# Editing a minibinder against a YCII-related protein

The target was a YCII-related domain-containing protein from Bacillales.

Target sequence: MAYFAAILEMQDESKNLTYRPHHLEYLEQLGKEGKVFAKGPFGDGSGGMVIYIADNVEKAKQLAENDPYVQEGVRKLDLREWKLQLVQA

Starting minibinder: GYSEEEWAEYEREALEMMRLYKEAVKNGEISPGSASGAAFRRSYEYYKRRMPPERFERIMRELLQQ

None of these binders was made or assayed; every structure and outcome is a prediction.

## Arg50Lys

Let's begin on the binder's second helix, where Arg50 formed a salt bridge with the target's Glu28. The first mutant replaced it with lysine.

The edit was computed to be favorable, and it entered the working design. Lys50 bridged to the same glutamate, now through a compact amino group instead of a broad guanidinium. The charge pairing survived, but the contacts alone did not explain the gain.

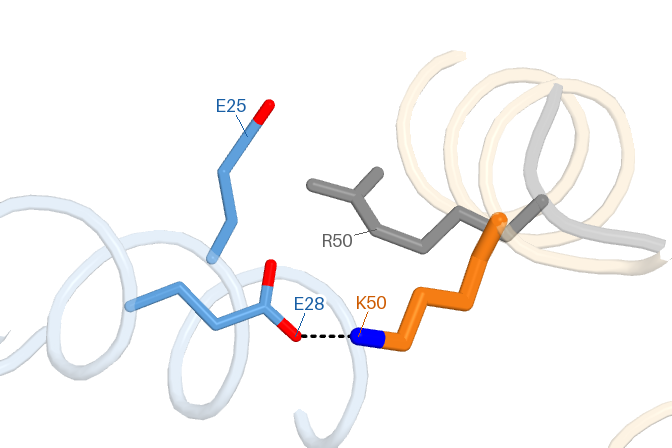
Arg50Lys near the target's Glu25 and Glu28, with the old side chain in gray, the new one in orange and target residues in blue. Dashes in these pictures mark polar contacts in a single prediction; the description keeps to bonds found in a majority of the models.

## Glu13Trp + Arg42Lys

Next came an edit on each of two helices. Glu13, on the binder's first, lay against the target's Arg20 and paired with its charge. Arg42, on the second, rested on the target's His22 and bridged to Glu25.

By the model, this mutant was far less likely to bind. It could not be placed reliably on the target, so there were no new contacts to read. Tryptophan removed a charge while lysine kept one, which made position 13 the likelier suspect, but this pair could not separate them.

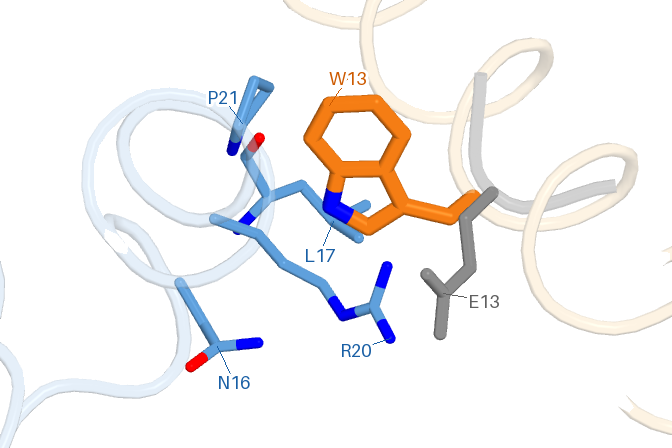
Glu13Trp among the target's Asn16, Leu17, Arg20 and Pro21.

## Phe40Asn

Phe40, on the binder's second helix, leaned on the target's Thr18. Here it became a small, polar asparagine.

The modelled interaction got much weaker, and no dependable binding arrangement emerged. With just one edit, we can assign the loss. Probably the ring supplied a broad nonpolar surface against Thr18 that an amide could not replace, though it may also have supported the binder's own fold.

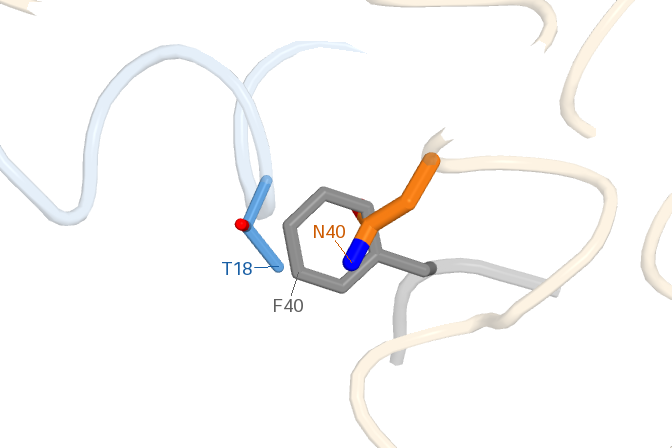
Phe40Asn beside the target's Thr18.

## Glu13Trp + Phe40Asn

Now two of those edits appeared together, replacing the binder glutamate that paired with the target's Arg20 and the ring that covered its Thr18.

The combination was far inferior by the score, and its position on the target was uncertain. Phe40Asn had already done comparable damage alone, and a new aromatic ring on the other helix evidently did not make up for it.

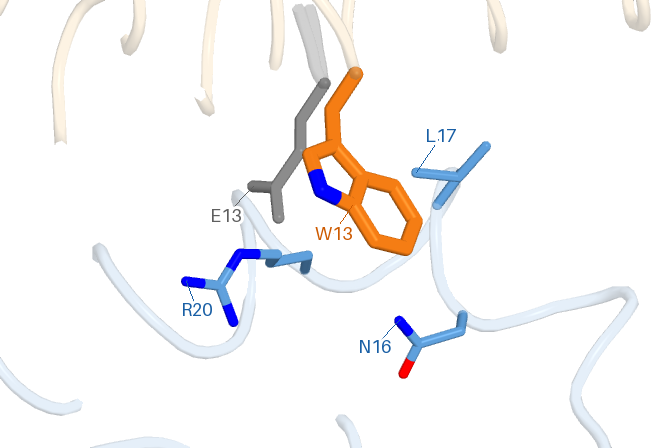
Glu13Trp with the target's Asn16, Leu17 and Arg20, the mutant overlaid on the earlier design's pose.

## Glu13Trp

What about the tryptophan by itself? This mutant changed only the binder's Glu13, the side chain that touched and salt-bridged the target's Arg20.

It was computed to be strongly unfavorable, with no trustworthy complex to inspect. So in this background, the edit was enough for a large loss. A reasonable inference is that Arg20 needed a negative partner on the binder and had been left without one.

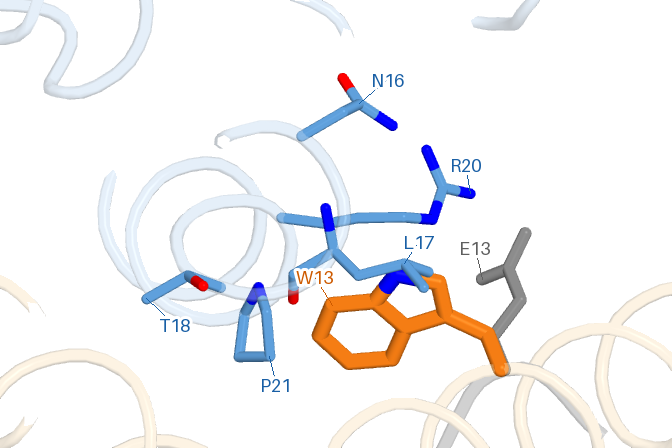
Glu13Trp superimposed on the earlier pose, near the target's Asn16, Leu17, Thr18, Arg20 and Pro21.

## Glu13Trp + Glu16Gln

The same tryptophan then came with an edit one helical turn away. While the binder's Glu13 paired with the target's Arg20, its Glu16 lay against the target's Leu17.

Binding became much less likely, by the model, and the placement was again unresolved. Glutamine offered Arg20 no replacement charge, so the explanation for Glu13Trp alone could apply here too. Any effect of Glu16Gln was hidden.

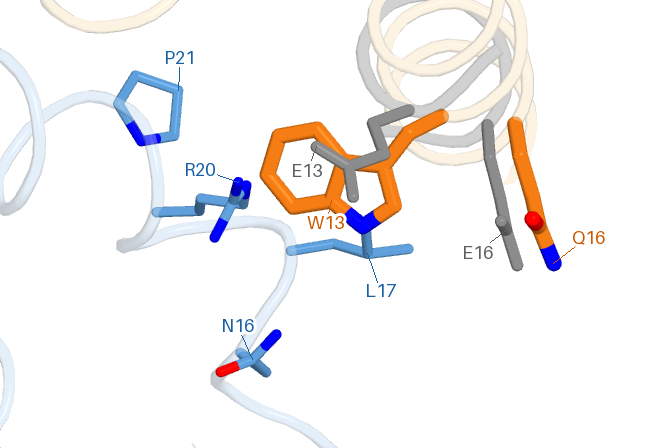
Glu13Trp + Glu16Gln laid over the earlier pose, with the target's Asn16, Leu17, Arg20 and Pro21.

## Phe40Asn + Arg42Lys

Back on the binder's second helix, this mutant changed Phe40, which met the target's Thr18, and Arg42, which engaged the target's His22 and Glu25.

By the score it was greatly inferior to the working design, and it yielded no contacts worth trusting. Losing the phenyl ring would have been sufficient. Notice that Arg42Lys had both times accompanied an edit that was damaging alone, so we cannot judge the lysine.

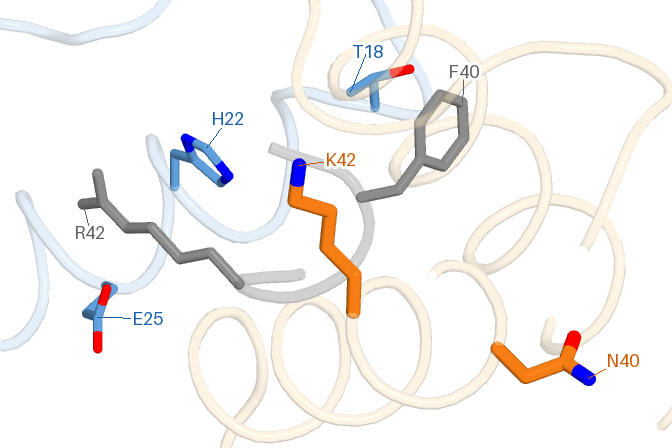
Phe40Asn + Arg42Lys set onto the earlier pose, beside the target's Thr18, His22 and Glu25.

## Tyr2Lys + Phe40Thr

Tyr2, in a loop at the start of the binder, only grazed the target's Glu28. It became lysine, while Phe40, over the target's Thr18, became threonine.

The modelled interaction weakened sharply, leaving the binder without a convincing position. Threonine is small and polar, like asparagine, and its branched shape is a poor fit for helices. That suggested the missing ring again, although a contribution from Tyr2Lys could not be excluded.

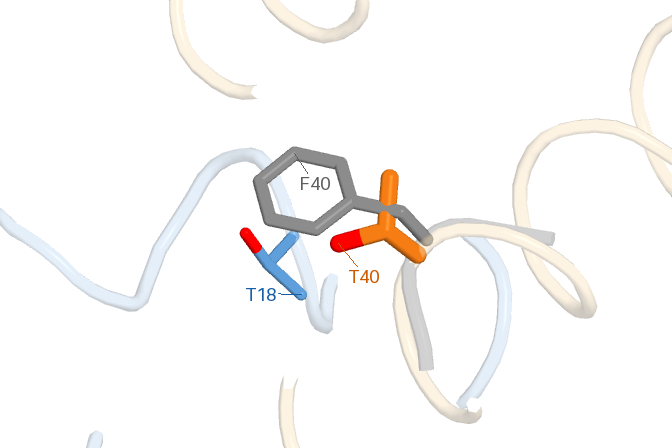
Phe40Thr next to the target's Thr18.

## Arg42Tyr + Ser43Asn

These two binder residues sat side by side on the second helix. Arg42 touched the target's His22 and paired with Glu25. Ser43 nestled against the target's Pro21 and hydrogen-bonded to His22 and the backbone of Thr18.

The pair was computed to be highly unfavorable, and no reliable arrangement was found. Tyrosine could not preserve a salt bridge, and asparagine may have been too long for serine's close hydrogen bonds. Either or both could have been responsible.

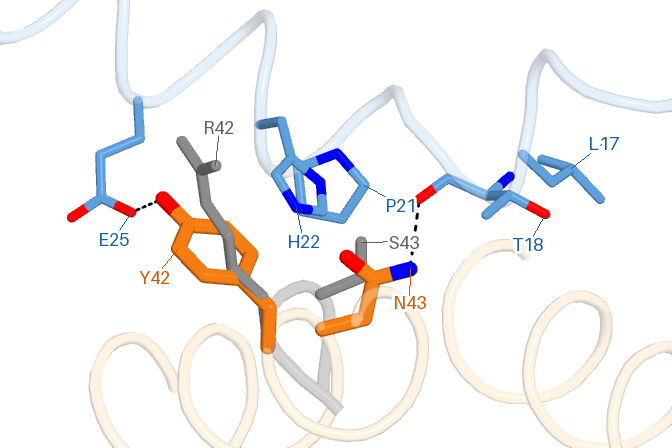
Arg42Tyr + Ser43Asn facing the target's Leu17, Thr18, Pro21, His22 and Glu25.

## Glu62Gln

Over on the binder's third helix, Glu62 had no persistent contact with the target. The edit turned its acid into an amide.

The mutant was about as likely to bind as before, by the model. Gln62 made no lasting contact either, which probably explains why the charge mattered so little. The working design still carried only Arg50Lys.

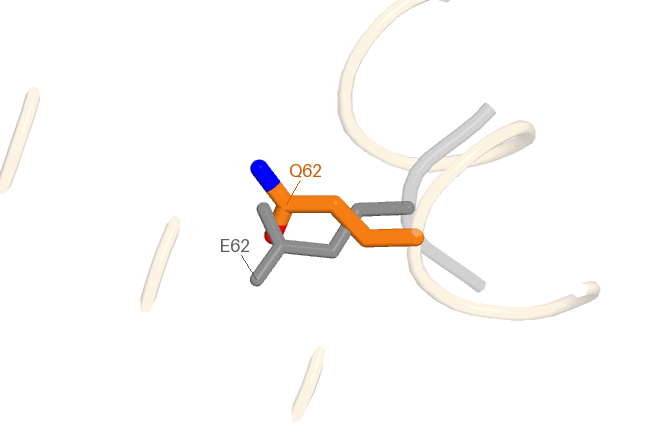
Glu62Gln, with no target residue near enough to be drawn.

## Tyr10Glu + Glu13Trp

Here both edits fell on the binder's first helix. Tyr10, which just brushed the target's Leu24, became glutamate. Glu13, the partner of the target's Arg20, became tryptophan.

The modelled interaction got much stronger, and both edits joined the working design. Look at what happened around Arg20: Glu10 took over the salt bridge, while Trp13 lay against both Arg20 and the target's Leu17. Elsewhere, the binder's Leu20 gained contact with the target's Ser14, and its Tyr47 gained a hydrogen bond to Arg20. The binder's Tyr46 lost its hydrogen bond and packing with the target's Glu28.

This mutant differed from the lone Glu13Trp mutant only at position 10, so Tyr10Glu accounted for the rescue. The likely reason is that supplying the acid from one turn away freed position 13 to cover nonpolar surface. Tyr10Glu was never tried without the tryptophan.

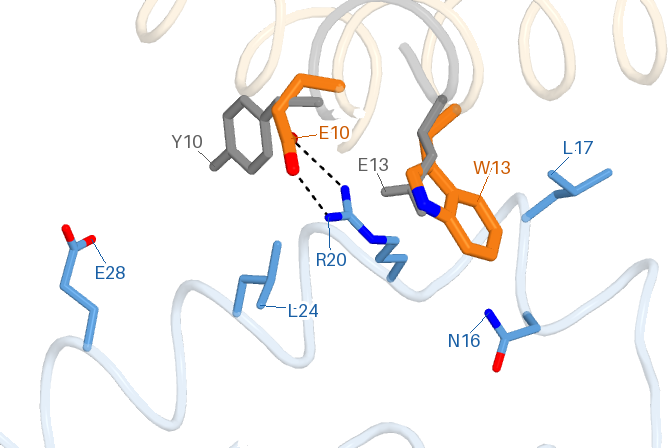
Tyr10Glu + Glu13Trp with the target's Asn16, Leu17, Arg20, Leu24 and Glu28.

## Lys50Arg

In the new working design, Lys50 still paired with the target's Glu28. This edit restored the original arginine.

By the score, the two were about level, and lysine stayed. Arg50 formed the same salt bridge, suggesting that either positive side chain could serve and that lysine's earlier advantage depended on the background.

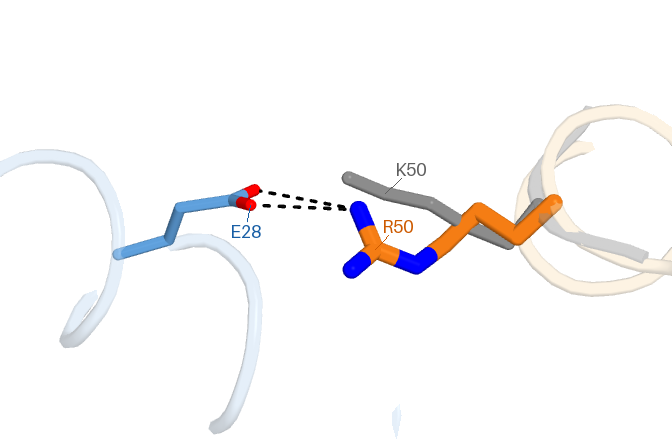
Lys50Arg opposite the target's Glu28.

## Glu10Tyr + Phe40Trp

The binder's Glu10, now bridging to the target's Arg20, went back to tyrosine. At the same time Phe40, against the target's Thr18, grew into tryptophan.

The model made this mutant far less likely to bind and could not settle its position. It recreated Tyr10 alongside Trp13, a combination that had already fared badly, presumably for want of an acid near Arg20. Whether position 40 could accept a larger ring remained open.

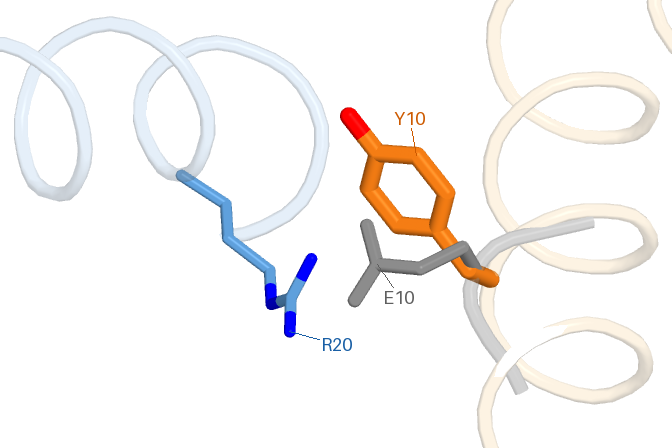
Glu10Tyr beside the target's Arg20.

## Glu16Gln

This edit now appeared by itself. Glu16, on the binder's first helix, rested against the target's Leu17.

The modelled interaction was essentially unchanged, and the edit was not kept. Gln16 rested on the same leucine. Glutamate and glutamine have similar shapes, so this contact probably relied on the side chain's carbon stem more than its charge.

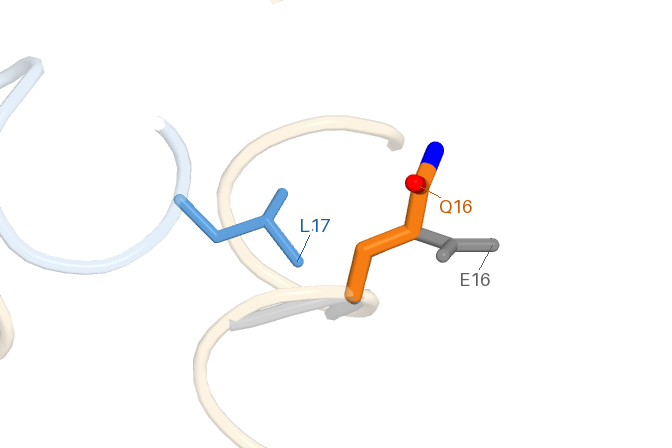
Glu16Gln alongside the target's Leu17.

## Glu10Trp + Ala39Leu

Two binder side chains became bulkier. Glu10 had paired with the target's Arg20. Ala39, on the second helix, had sat against the target's Tyr19, with its backbone hydrogen-bonded to His22.

Together the edits were computed to be very unfavorable, and no credible complex resulted. Removing the acid could explain that, as it had seemed to before. Leucine might also have crowded Tyr19, but its effect was not isolated.

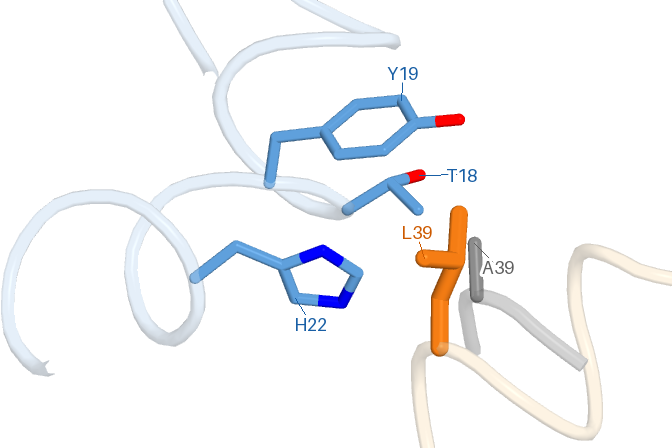
Ala39Leu overlaid on the earlier pose, near the target's Thr18, Tyr19 and His22.

## Glu10Tyr + Lys50Asn

This mutant put neutral residues at the binder's Glu10 and Lys50, which were salt-bridged to the target's Arg20 and Glu28, respectively.

It came out far inferior by the score, with its placement in doubt. Neither replacement could keep its charge pair. Since Tyr10 with Trp13 was already enough for a large loss, we cannot tell how much the bridge at position 50 mattered.

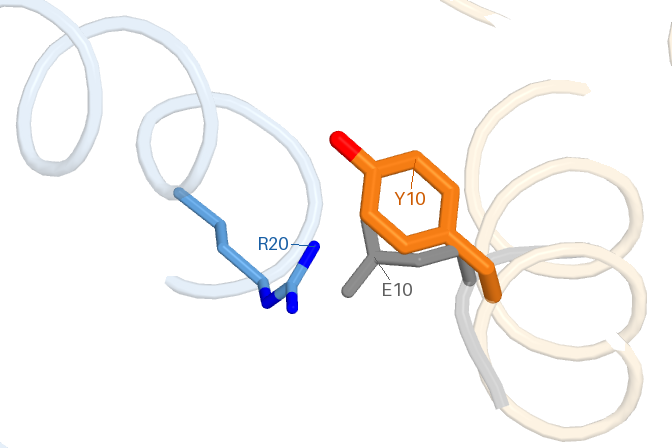
Glu10Tyr and the target's Arg20, with the mutant superimposed on the earlier pose.

## Trp13Gln

The binder's Trp13 spread across the target's Leu17 and Arg20. Here it alone changed, to glutamine.

The modelled interaction got weaker, so tryptophan stayed. Gln13 still touched Arg20 but no longer reached Leu17, and the binder's Leu20 lost the target's Ser14. The broad ring therefore appeared to provide useful packing. The loss was milder than the earlier collapses, plausibly because Glu10 remained to pair with Arg20.

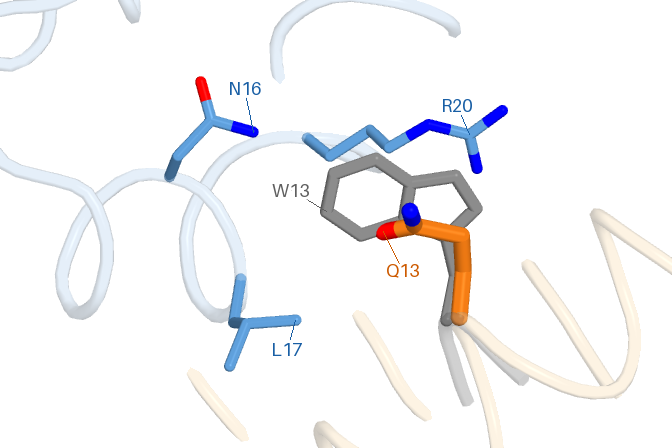
Trp13Gln among the target's Asn16, Leu17 and Arg20.

## Ala39His + Tyr46Phe

On the binder's second helix, Ala39 touched the target's Tyr19 and made a backbone hydrogen bond to His22. Tyr46 lay across the target's Pro21, Leu24 and Glu25. They became histidine and phenylalanine.

By the model, binding was much less likely, and the mutant had no well-defined place on the target. Phenylalanine removed only a hydroxyl, whose bond to the target's Glu28 was already gone, while histidine put a ring where a methyl had fitted. Crowding at position 39 seemed the likelier cause, though neither edit was tried alone.

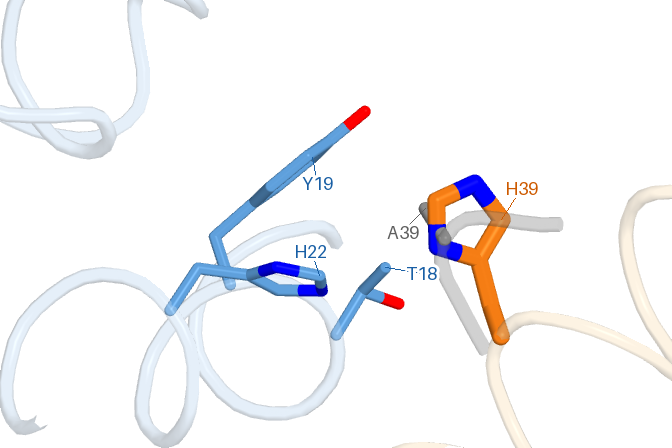
Ala39His near the target's Thr18, Tyr19 and His22.

## Tyr10Glu + Glu13Trp + Arg50Lys

The best design overall carried these three edits. It was far superior to the starting design by the score, and its interface was predicted with confidence.

Final sequence: GYSEEEWAEEERWALEMMRLYKEAVKNGEISPGSASGAAFRRSYEYYKRKMPPERFERIMRELLQQ

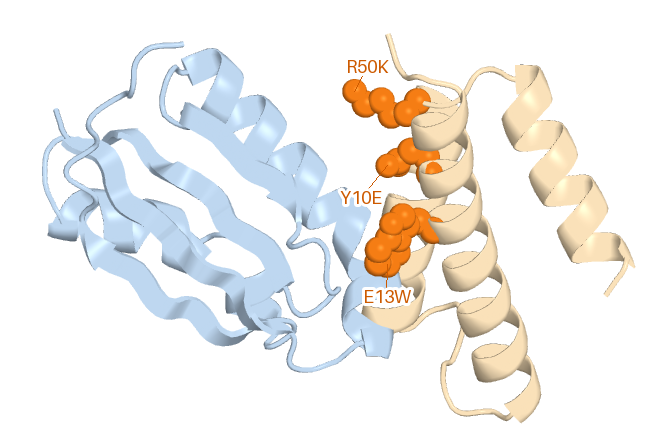
The whole final complex, with the target in pale blue, the binder in pale orange and side chains that differ from the start as orange spheres.

So what did this target want from a binder? On the first helix, the predictions favored an acid for the target's Arg20 together with broad packing over its Leu17. The best arrangement seen was glutamate at binder position 10 and tryptophan at 13, with the binder's Met17 and Leu20 also covering that leucine. Position 16 accepted glutamate or glutamine.

On the second helix, they favored keeping Phe40 against the target's Thr18. The best design also retained small side chains at Ala39 and Ser43, both hydrogen-bonded to the target's His22, and aromatic ones at Tyr46 and Tyr47 over the target's Pro21. Its Arg42 and Arg49 met the target's Glu25, and lysine or arginine at 50 met Glu28. The case for those small, aromatic and positive side chains rested mostly on contacts and combined edits, so it was less firm than that for Phe40.

Above all, the predictions argued against leaving the target's Arg20 without an acidic partner and against a small polar residue at binder position 40. More tentatively, they argued against added bulk at binder positions 39 and 43.